The target is the Glr2124 protein from Gloeobacter.

Target sequence: MGKHADGGAMSELREQLQQMVDEAQWPDLTIHALNGRVIMVSRALKLVEVGEALVGDDTARFTVWLERGMLYKPTEAEIHERNRTAHRYEALIVRPFVLVHDHGLESAVL

Starting minibinder sequence: NKRKELIEKLLAIRKNLLKAVEGNDEEALEKALSYVKSKKLRKKVKKIFKEGKEMHKEDPSFSAPRIAKMVLIEIVNFERENQ

Here is the predicted structure of the unmutated complex.
Amino acid sequence: MGKHADGGAMSELREQLQQMVDEAQWPDLTIHALNGRVIMVSRALKLVEVGEALVGDDTARFTVWLERGMLYKPTEAEIHERNRTAHRYEALIVRPFVLVHDHGLESAVL
Amino acid sequence: NKRKELIEKLLAIRKNLLKAVEGNDEEALEKALSYVKSKKLRKKVKKIFKEGKEMHKEDPSFSAPRIAKMVLIEIVNFERENQ
């Protein structure tokens, strides 16, 4: 018997979102980005944190992050430029958005 | 405080966009657009709003709050590109 408080629903949601985070390659993201659905997310935020705000329709946190530049939509030029790099990405889909982390060139010296 | 003023402006735009989507209220849409000075950006906002409203009718997962977020992202991106 658990003495667990009302945190179970948020813990379950966060766990579900975390399981949905997956590696992505930029070519697979390109069409979504051109359709304006990709949100680039600062490394200062976890993807699941932004995902939780979208699922719960928490506009206040979303607006603050957006104003601070921690969330942004890549430009068309950036979208095409990223097709030429070997960056590692993680993505989390919360319809209609695709939330993306850019992990940079890890061991890309080759 | 400029940051606080911008956030309040964005939240006011959101509030009116929600009314416009949920109530099919043209007056609410015009009130939201009154915060947007650029004619080019107003056209983008109207386009996104129309597309989002159609999606909202066809698929509830395109909720009014998410449609509003699509518009807010465009506004912030537009202002960032024109600084």
């Amino acid at each position: 018997m658990g003495k667990h408080a009302d945190g179970g629903a948020m813990s379950e949601l966060r766990e579900q979102l975390q399981q949905m985070v997956d590696e992505a390659q930029w070519p697979d993201l390109t069409i979504h980005a051109l359709n304006g659905r990709v949100i680039m997310v600062s490394r200062a935020l976890k993807l699941v944190e932004v995902g939780e705000a979208l699922v719960g329709d928490d506009t206040a946190r979303f607006t603050v992050w957006l104003e601070r530049g921690m969330l942004y939509k890549p430009t068309e030029a950036e979208i095409h430029e990223r097709n030429r790099t070997a960056h590692r990405y993680e993505a989390l889909i919360v319809r209609p958005f695709v939330l993306v982390h850019d992990h940079g060139l890890e061991s890309a010296v080759l | 405080n400029k940051r606080k003023e911008l956030i309040e402006k964005l939240l006011a735009i959101r509030k009116n966009l929600l009314k416009a989507v949920e109530g099919n209220d043209e007056e609410a849409l015009e009130k939201a657009l009154s915060y947007v000075k650029s004619k080019k950006l107003r056209k983008k906002v109207k386009k996104i709003f129309k597309e989002g409203k159609e999606m909202h009718k066809e698929d509830p997962s395109f909720s009014a709050p998410r449609i509003a977020k699509m518009v807010l992202i465009e506004i912030v991106n537009f202002e960032r590109e024109n600084q």

Nothing here comes from an experiment: the structures and all effects on binding are computed.

## Mutant 1: Ile7 to Tyr

Adding Ile7 to Tyr to the binder is predicted to make little difference to binding. Ile7, in helix 1, rests against target Thr63 and Glu67. The tyrosine mutant cannot be placed reliably on the target, so we cannot say what the ring does there. The starting design remains the baseline, the best design so far and the one on which each new mutant is built.

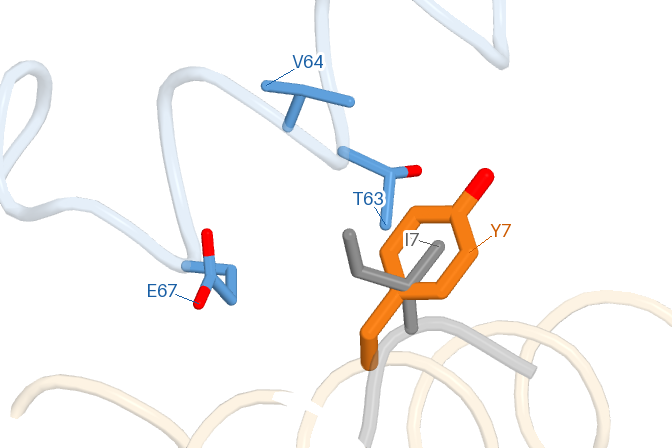
Ile7 to Tyr beside target Thr63, Val64 and Glu67, with the old side chain in gray, the new one in orange and target residues in blue. The close-ups each come from a single predicted structure, whose polar contacts are dashed; some don't hold up in repeat predictions, and the text doesn't count them.

## Mutant 2: Leu6 to Phe

Assuming the binder acquires Leu6 to Phe, the complex is expected to be less stable. Leu6, also in helix 1, lies against target Glu67. A rigid ring may fit there less easily than leucine, but the mutant's placement is too uncertain to confirm that. We keep Leu6.

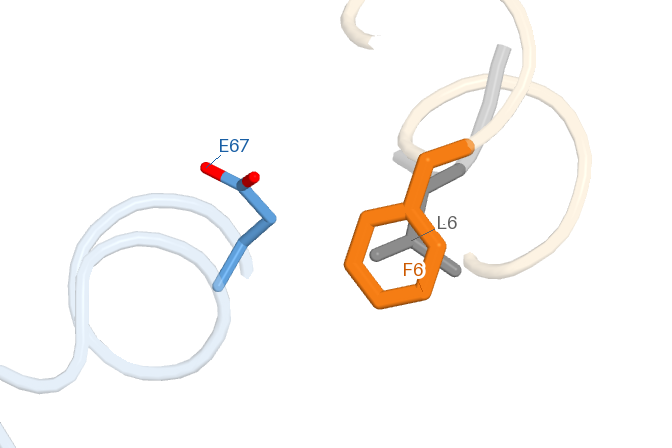
Leu6 to Phe near target Glu67, with the mutant superimposed on the earlier design's pose.

## Mutant 3: Arg14 to Lys and Lys69 to Arg

Once Arg14 to Lys and Lys69 to Arg are in place, the binder is predicted to bind about as before. In the baseline, Arg14 in helix 1 and Lys69 in helix 4 both hydrogen-bond to target Thr59, and Lys69 also leans on target Leu54 and Phe62.

Although both mutations preserve charge, the binder docks differently. Both new side chains form salt bridges with target Asp22, Lys14 meets target Met20, and Arg69 hydrogen-bonds to target Gln25 and the backbone of Glu23. This arrangement offers no predicted advantage, and the baseline stands.

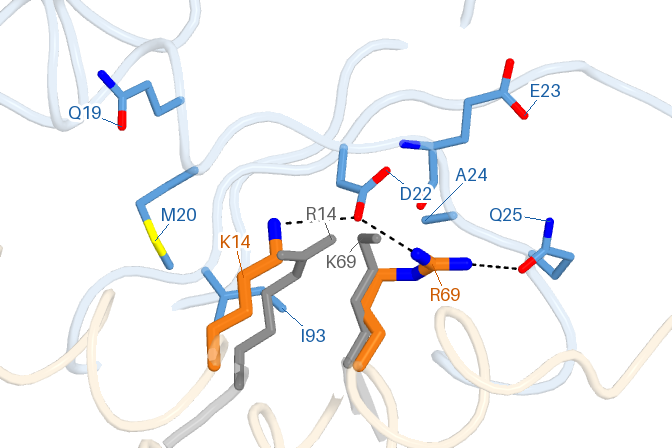
Arg14 to Lys and Lys69 to Arg near target Met20, Asp22, Glu23 and Gln25, with the old binder superimposed on the new pose.

## Mutant 4: Ile73 to Phe

Introducing Ile73 to Phe should leave the modelled affinity much the same. From helix 4, Ile73 sits on a hydrophobic patch formed by target Ile39, Phe62, Leu66 and Phe97. The ring gives up target Phe62 but reaches Tyr72 and Lys73, while binder Lys69 gains a hydrogen bond to the backbone of target Ala53. It looks like an even trade, and Ile73 stays.

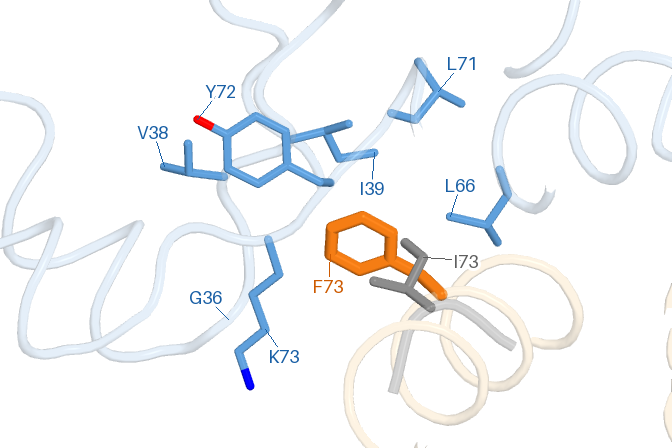
Ile73 to Phe among target Ile39, Leu66, Tyr72 and Lys73.

## Mutant 5: Lys69 to Leu and Asn77 to Ala

If the binder acquires Lys69 to Leu and Asn77 to Ala, the complex is predicted to be far more stable. Both lie in helix 4. Leu69 loses the lysine's hydrogen bond to target Thr59 and its contact with Leu54, but fits against target Thr59 and Phe62. Ala77 gives up the asparagine's hydrogen bond to the backbone of target Lys73 and makes no lasting contact. In helix 1, Leu10 now reaches target Glu67 and Leu11 reaches target Ala60.

Leucine may spare the cost of burying a charge beside an aromatic ring, and alanine may let the helices settle closer, but we cannot separate the two effects. Both mutations enter the baseline.

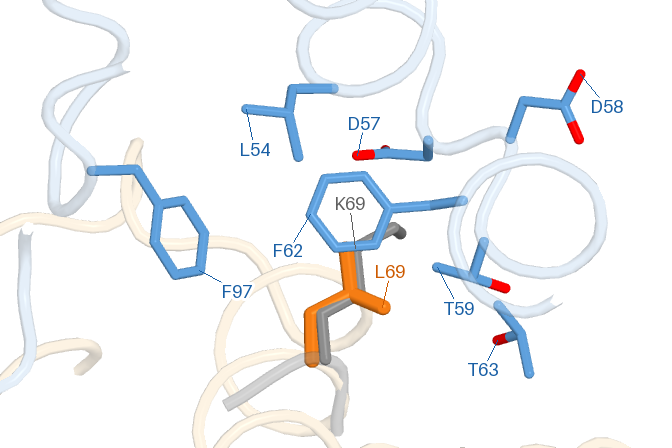
Lys69 to Leu among target Leu54, Thr59, Phe62 and Phe97.

## Mutant 6: Ile7 to Asn and Val76 to Trp

With Ile7 to Asn and Val76 to Trp, the binder is expected to hold the target more loosely. Asn7 loses the isoleucine's contact with target Glu67 and only grazes Thr63, and binder Leu6, Leu10 and Leu11 each lose a contact too. In helix 4, Trp76 keeps the valine's contact with target Leu66, hydrogen-bonds to its backbone and reaches Glu67. The loosening of helix 1 seems to outweigh those gains, whichever mutation causes it. Neither is kept.

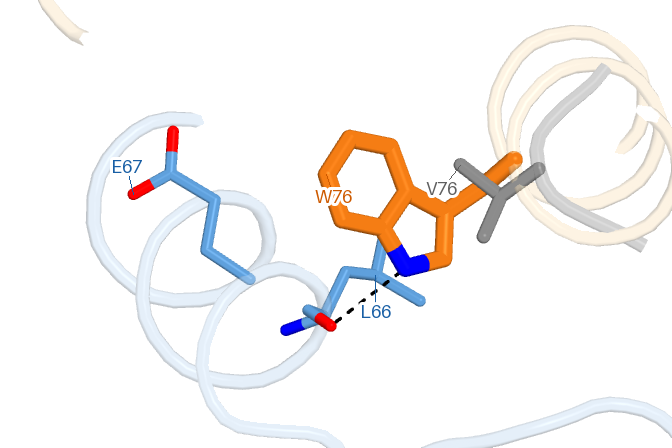
Val76 to Trp beside target Leu66 and Glu67.

## Mutant 7: Phe62 to Glu and Glu81 to Thr

Adding Phe62 to Glu and Glu81 to Thr to the binder is predicted to weaken binding. The binder's own Phe62 lies in a loop, against target Pro96. Glutamate exchanges that packing for a salt bridge with target Arg95, while Thr81, in helix 4, loses a faint contact with target Thr75. Aromatic rings stack well on proline, and a salt bridge competing with water may be poor compensation. The baseline is unchanged.

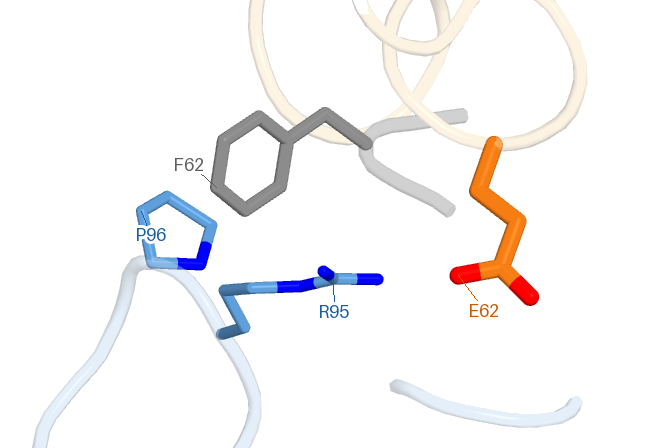
Binder Phe62 to Glu beside target Arg95 and Pro96.

## Mutant 8: Arg3 to Lys and Glu74 to Lys

Assuming the binder takes on Arg3 to Lys and Glu74 to Lys, the computed complex becomes less stable. Arg3, in helix 1, forms a salt bridge with target Glu67, whereas Lys3 merely rests against it. Glu74, in helix 4, pairs with target Lys73, and reversing its charge brings two positive groups together. Losing both salt bridges is a plausible cause, though their shares are unknown. We drop both mutations.

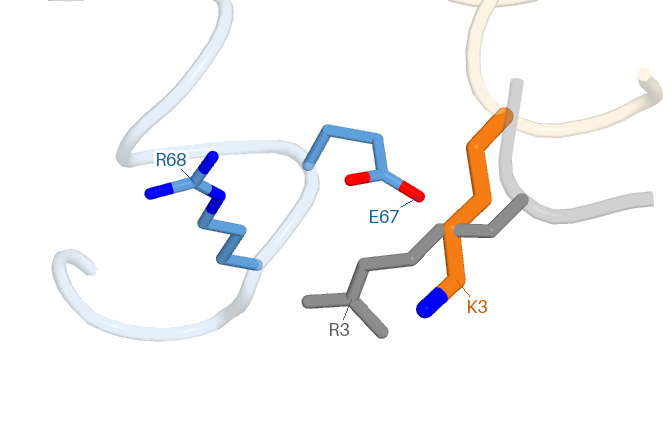
Arg3 to Lys beside target Glu67 and Arg68.

## Mutant 9: Phe62 to Glu and Glu74 to Asp

Once it carries Phe62 to Glu and Glu74 to Asp, the binder is predicted to bind far more loosely. Asp74 preserves the salt bridge with target Lys73. Glu62, however, only brushes target Pro96, and this time makes no bridge to Arg95. Losing the ring with nothing in return could explain the larger penalty than in mutant 7, although the shorter acid at 74 may contribute. Neither mutation goes forward.

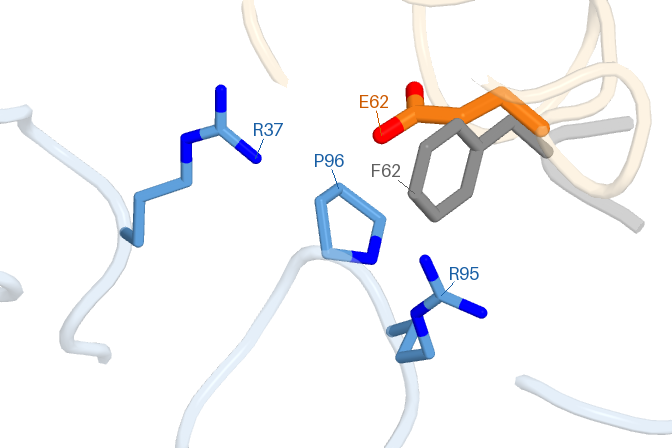
Binder Phe62 to Glu with target Arg37, Arg95 and Pro96.

## Mutant 10: Arg80 to Leu and Glu81 to Ala

Introducing Arg80 to Leu and Glu81 to Ala is expected to make binding weaker. Near the end of helix 4, Arg80 and Glu81 lightly touch target Tyr72 and Thr75, respectively. Leu80 skims target Leu66 and Glu67 instead, and Ala81 has no consistent partner. Binder Leu69 also shifts from target Thr59 to Phe97. These small changes do not clearly explain the loss, and the charged pair stays.

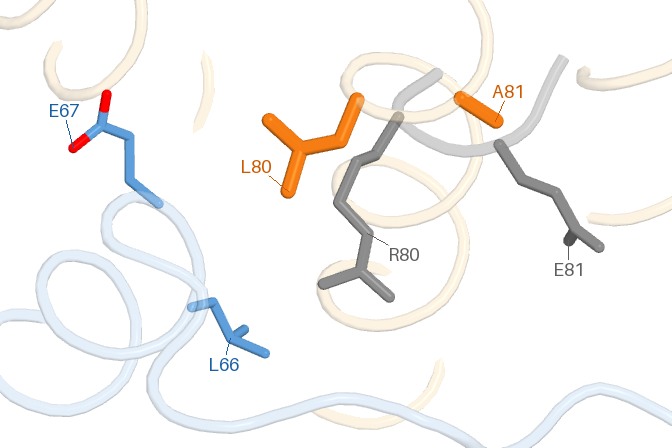
Arg80 to Leu and Glu81 to Ala near target Leu66 and Glu67, with the old binder superimposed on the new pose.

## Mutant 11: Leu72 to Phe

If the binder acquires Leu72 to Phe, the modelled complex is about as stable as before. Leu72, in helix 4, hardly reaches target Thr63 and Leu66, while the larger ring makes proper contact with Thr59 and Leu66. A few contacts appear elsewhere, but binder Leu10 and Leu11 lose theirs, so gains and losses may cancel. We retain Leu72.

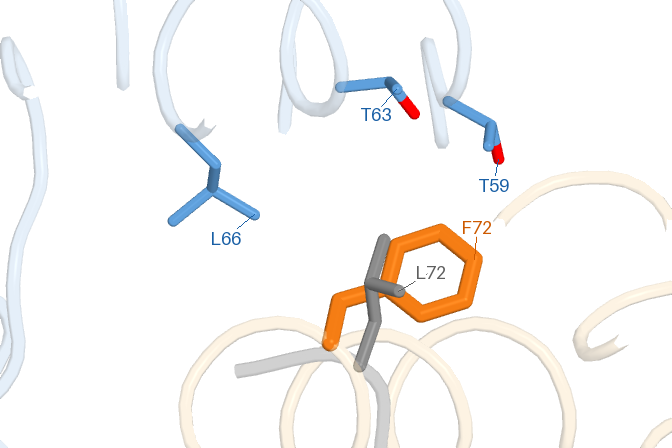
Leu72 to Phe beside target Thr59, Thr63 and Leu66.

## Mutant 12: Leu11 to Arg and Leu72 to Phe

With Leu11 to Arg and Leu72 to Phe in place, the binder is predicted to bind less tightly. Leu11, in helix 1, covers target Ala60 and Thr63, but arginine finds no stable contact, and here Phe72 only grazes target Thr63 and Leu66. Since Phe72 alone is neutral, suspicion falls on Arg11, whose long, charged side chain probably suits these small, uncharged target residues poorly. The baseline stands.

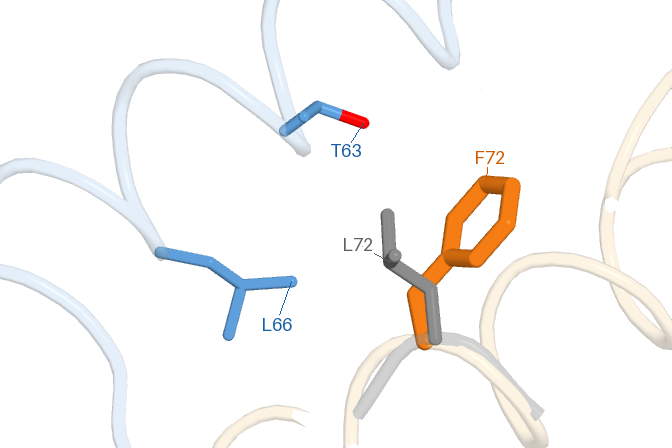
Leu72 to Phe beside target Thr63 and Leu66.

## Mutant 13: Arg14 to Lys and Leu69 to Arg

Adding Arg14 to Lys and Leu69 to Arg is predicted to make binding much weaker. Arg14 loses its hold on target Thr59 and Ala60, and Leu69 its packing against target Thr59 and Phe62. As in mutant 3, the binder adopts another pose, with both new side chains bridging to target Asp22. The same pair of residues is neutral in that earlier comparison, probably because the starting design has less to lose. We keep Arg14 and Leu69.

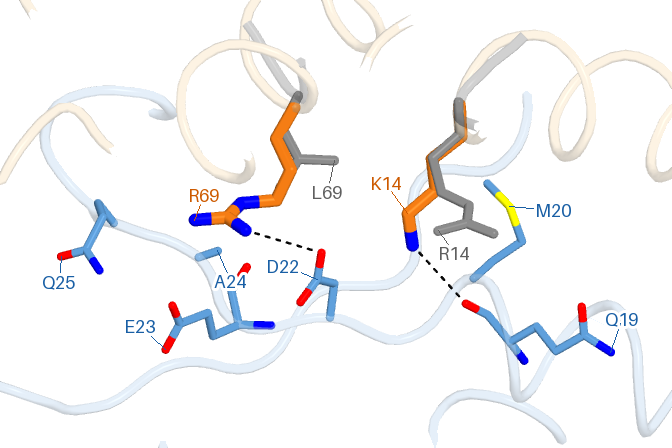
Arg14 to Lys and Leu69 to Arg near target Gln19, Met20, Asp22 and Glu23, with the old binder superimposed on the new pose.

## Mutant 14: Ser63 to Thr

Assuming the binder acquires Ser63 to Thr, the complex is expected to be about as stable as the baseline. Either residue at this loop position only brushes target Asp57, and no other contacts change. The extra methyl group apparently finds nothing to do, so Ser63 stays.

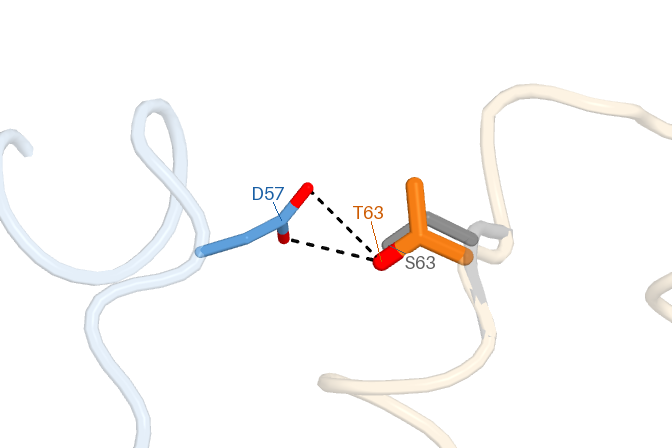
Ser63 to Thr beside target Asp57.

## Mutant 15: Arg3 to Val

Once Arg3 to Val is made, the modelled binder holds the target more loosely. Valine scarcely reaches target Glu67 and cannot replace the arginine's salt bridge. It also removes a positive charge from the vicinity of target Arg68, so this single mutation suggests that the bridge is worth more than that repulsion costs. Arg3 is retained.

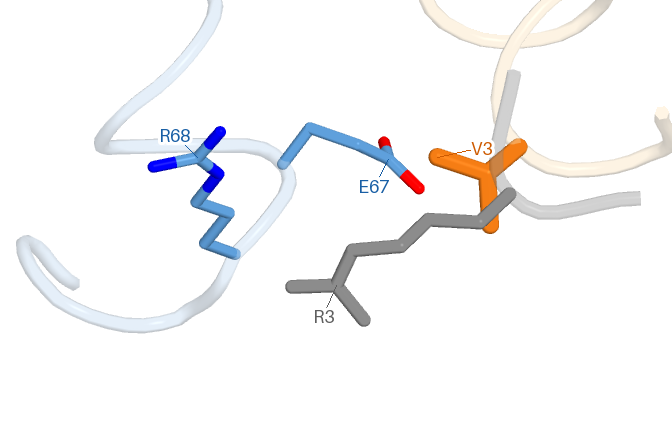
Arg3 to Val beside target Glu67 and Arg68.

## Mutant 16: Ile7 to Leu

Adding Ile7 to Leu to the binder is predicted to make binding much tighter. In the baseline, Ile7 lies against target Glu67 alone, whereas Leu7 spans Thr63, Val64 and Glu67 on the target helix. The two side chains are isomers, so shape is the likely explanation: leucine branches one carbon farther from the backbone and is also more at home in a helix. The neutral result with tyrosine suggests that bulk alone is not enough. Leu7 joins the baseline.

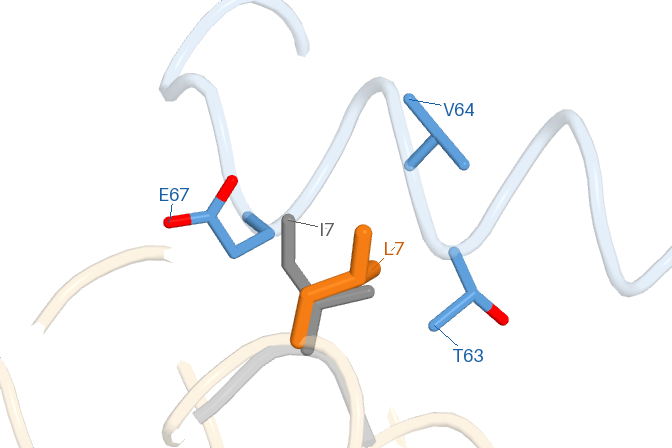
Ile7 to Leu beside target Thr63, Val64 and Glu67.

## Mutant 17: Leu11 to Asn and Pro65 to Glu

If the binder takes on Leu11 to Asn and Pro65 to Glu, the complex is computed to be less stable. Asn11 loses the leucine's contact with target Ala60 and keeps only a trace of that with Thr63. Pro65, in helix 4, rests on target Asp57; glutamate also reaches Thr59, but puts a negative charge beside the aspartate. Lost packing and repulsion could both matter, despite a new hydrogen bond from binder Ser63 to target Asp57. Neither mutation is kept.

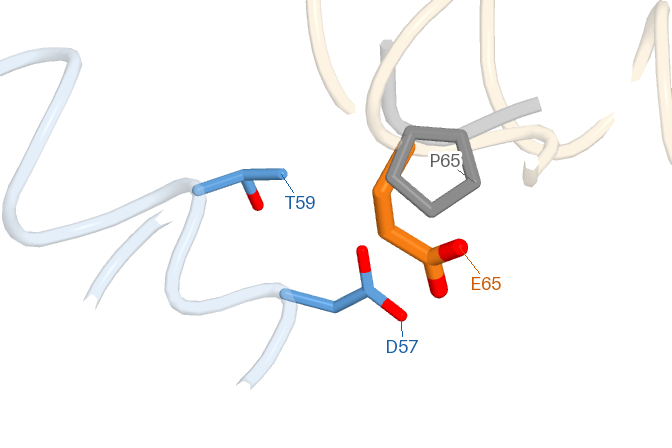
Pro65 to Glu beside target Asp57 and Thr59.

## Mutant 18: Ile73 to Thr

With Ile73 to Thr, the binder is predicted to bind much as before. Threonine still touches target Ile39, Leu66 and Lys73 but no longer reaches Phe62 or Phe97. That is surprising tolerance on a hydrophobic patch, though a new hydrogen bond from binder Arg80 to the backbone of target Glu67 may compensate. Ile73 stays.

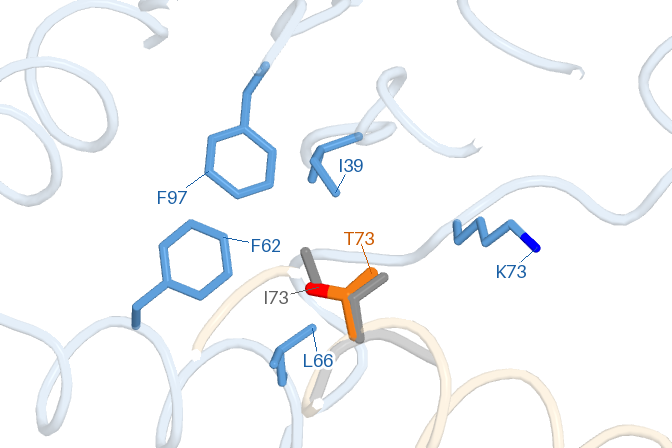
Ile73 to Thr among target Ile39, Phe62, Leu66, Lys73 and Phe97.

## The final design and what the target wants

The best design carries Ile7 to Leu, Lys69 to Leu and Asn77 to Ala. It is predicted to bind far better than the starting design, and its interface is modelled with confidence.

Final sequence: NKRKELLEKLLAIRKNLLKAVEGNDEEALEKALSYVKSKKLRKKVKKIFKEGKEMHKEDPSFSAPRIALMVLIEIVAFERENQ

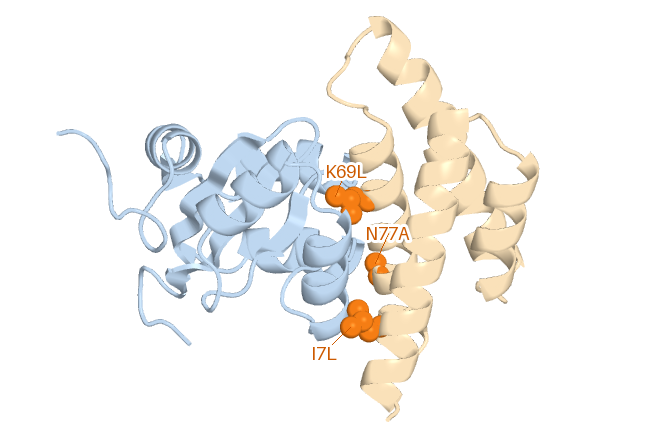
The whole final complex, with the target in pale blue, the binder in pale orange and side chains that differ from the start as orange spheres.

The predictions favor aliphatic side chains along the target helix from Thr59 to Glu67. Binder Leu7 is the clearest case, supported by Leu6, Leu10 and Leu11. Arginines flank this strip, with Arg3 pairing with target Glu67 and Arg14 hydrogen-bonding to target Thr59.

On binder helix 4, they favor Leu69 against target Thr59 and Phe62, in combination with a small Ala77. Binder Arg66, Met70 and Ile73 gather around target Phe97, although the first two are untested and position 73 also accepts phenylalanine or threonine. The favored design keeps an acid at binder position 74 opposite target Lys73 and, in the loop, an aromatic ring at 62 on target Pro96 and Asp59 paired with target Arg95.

The predictions argue against phenylalanine at binder position 6 and against losing the arginine at 3. With less certainty, because the mutations come in pairs, they also disfavor polar residues at 11, glutamate at 62 or 65, lysine at 74 and removing the charges at 80 and 81. Lys14 together with Arg69 is best avoided, since it draws the modelled binder into another pose. Larger rings at 7, 72 and 73 bring no predicted gain, so this target appears to reward closely fitting side chains more than big ones.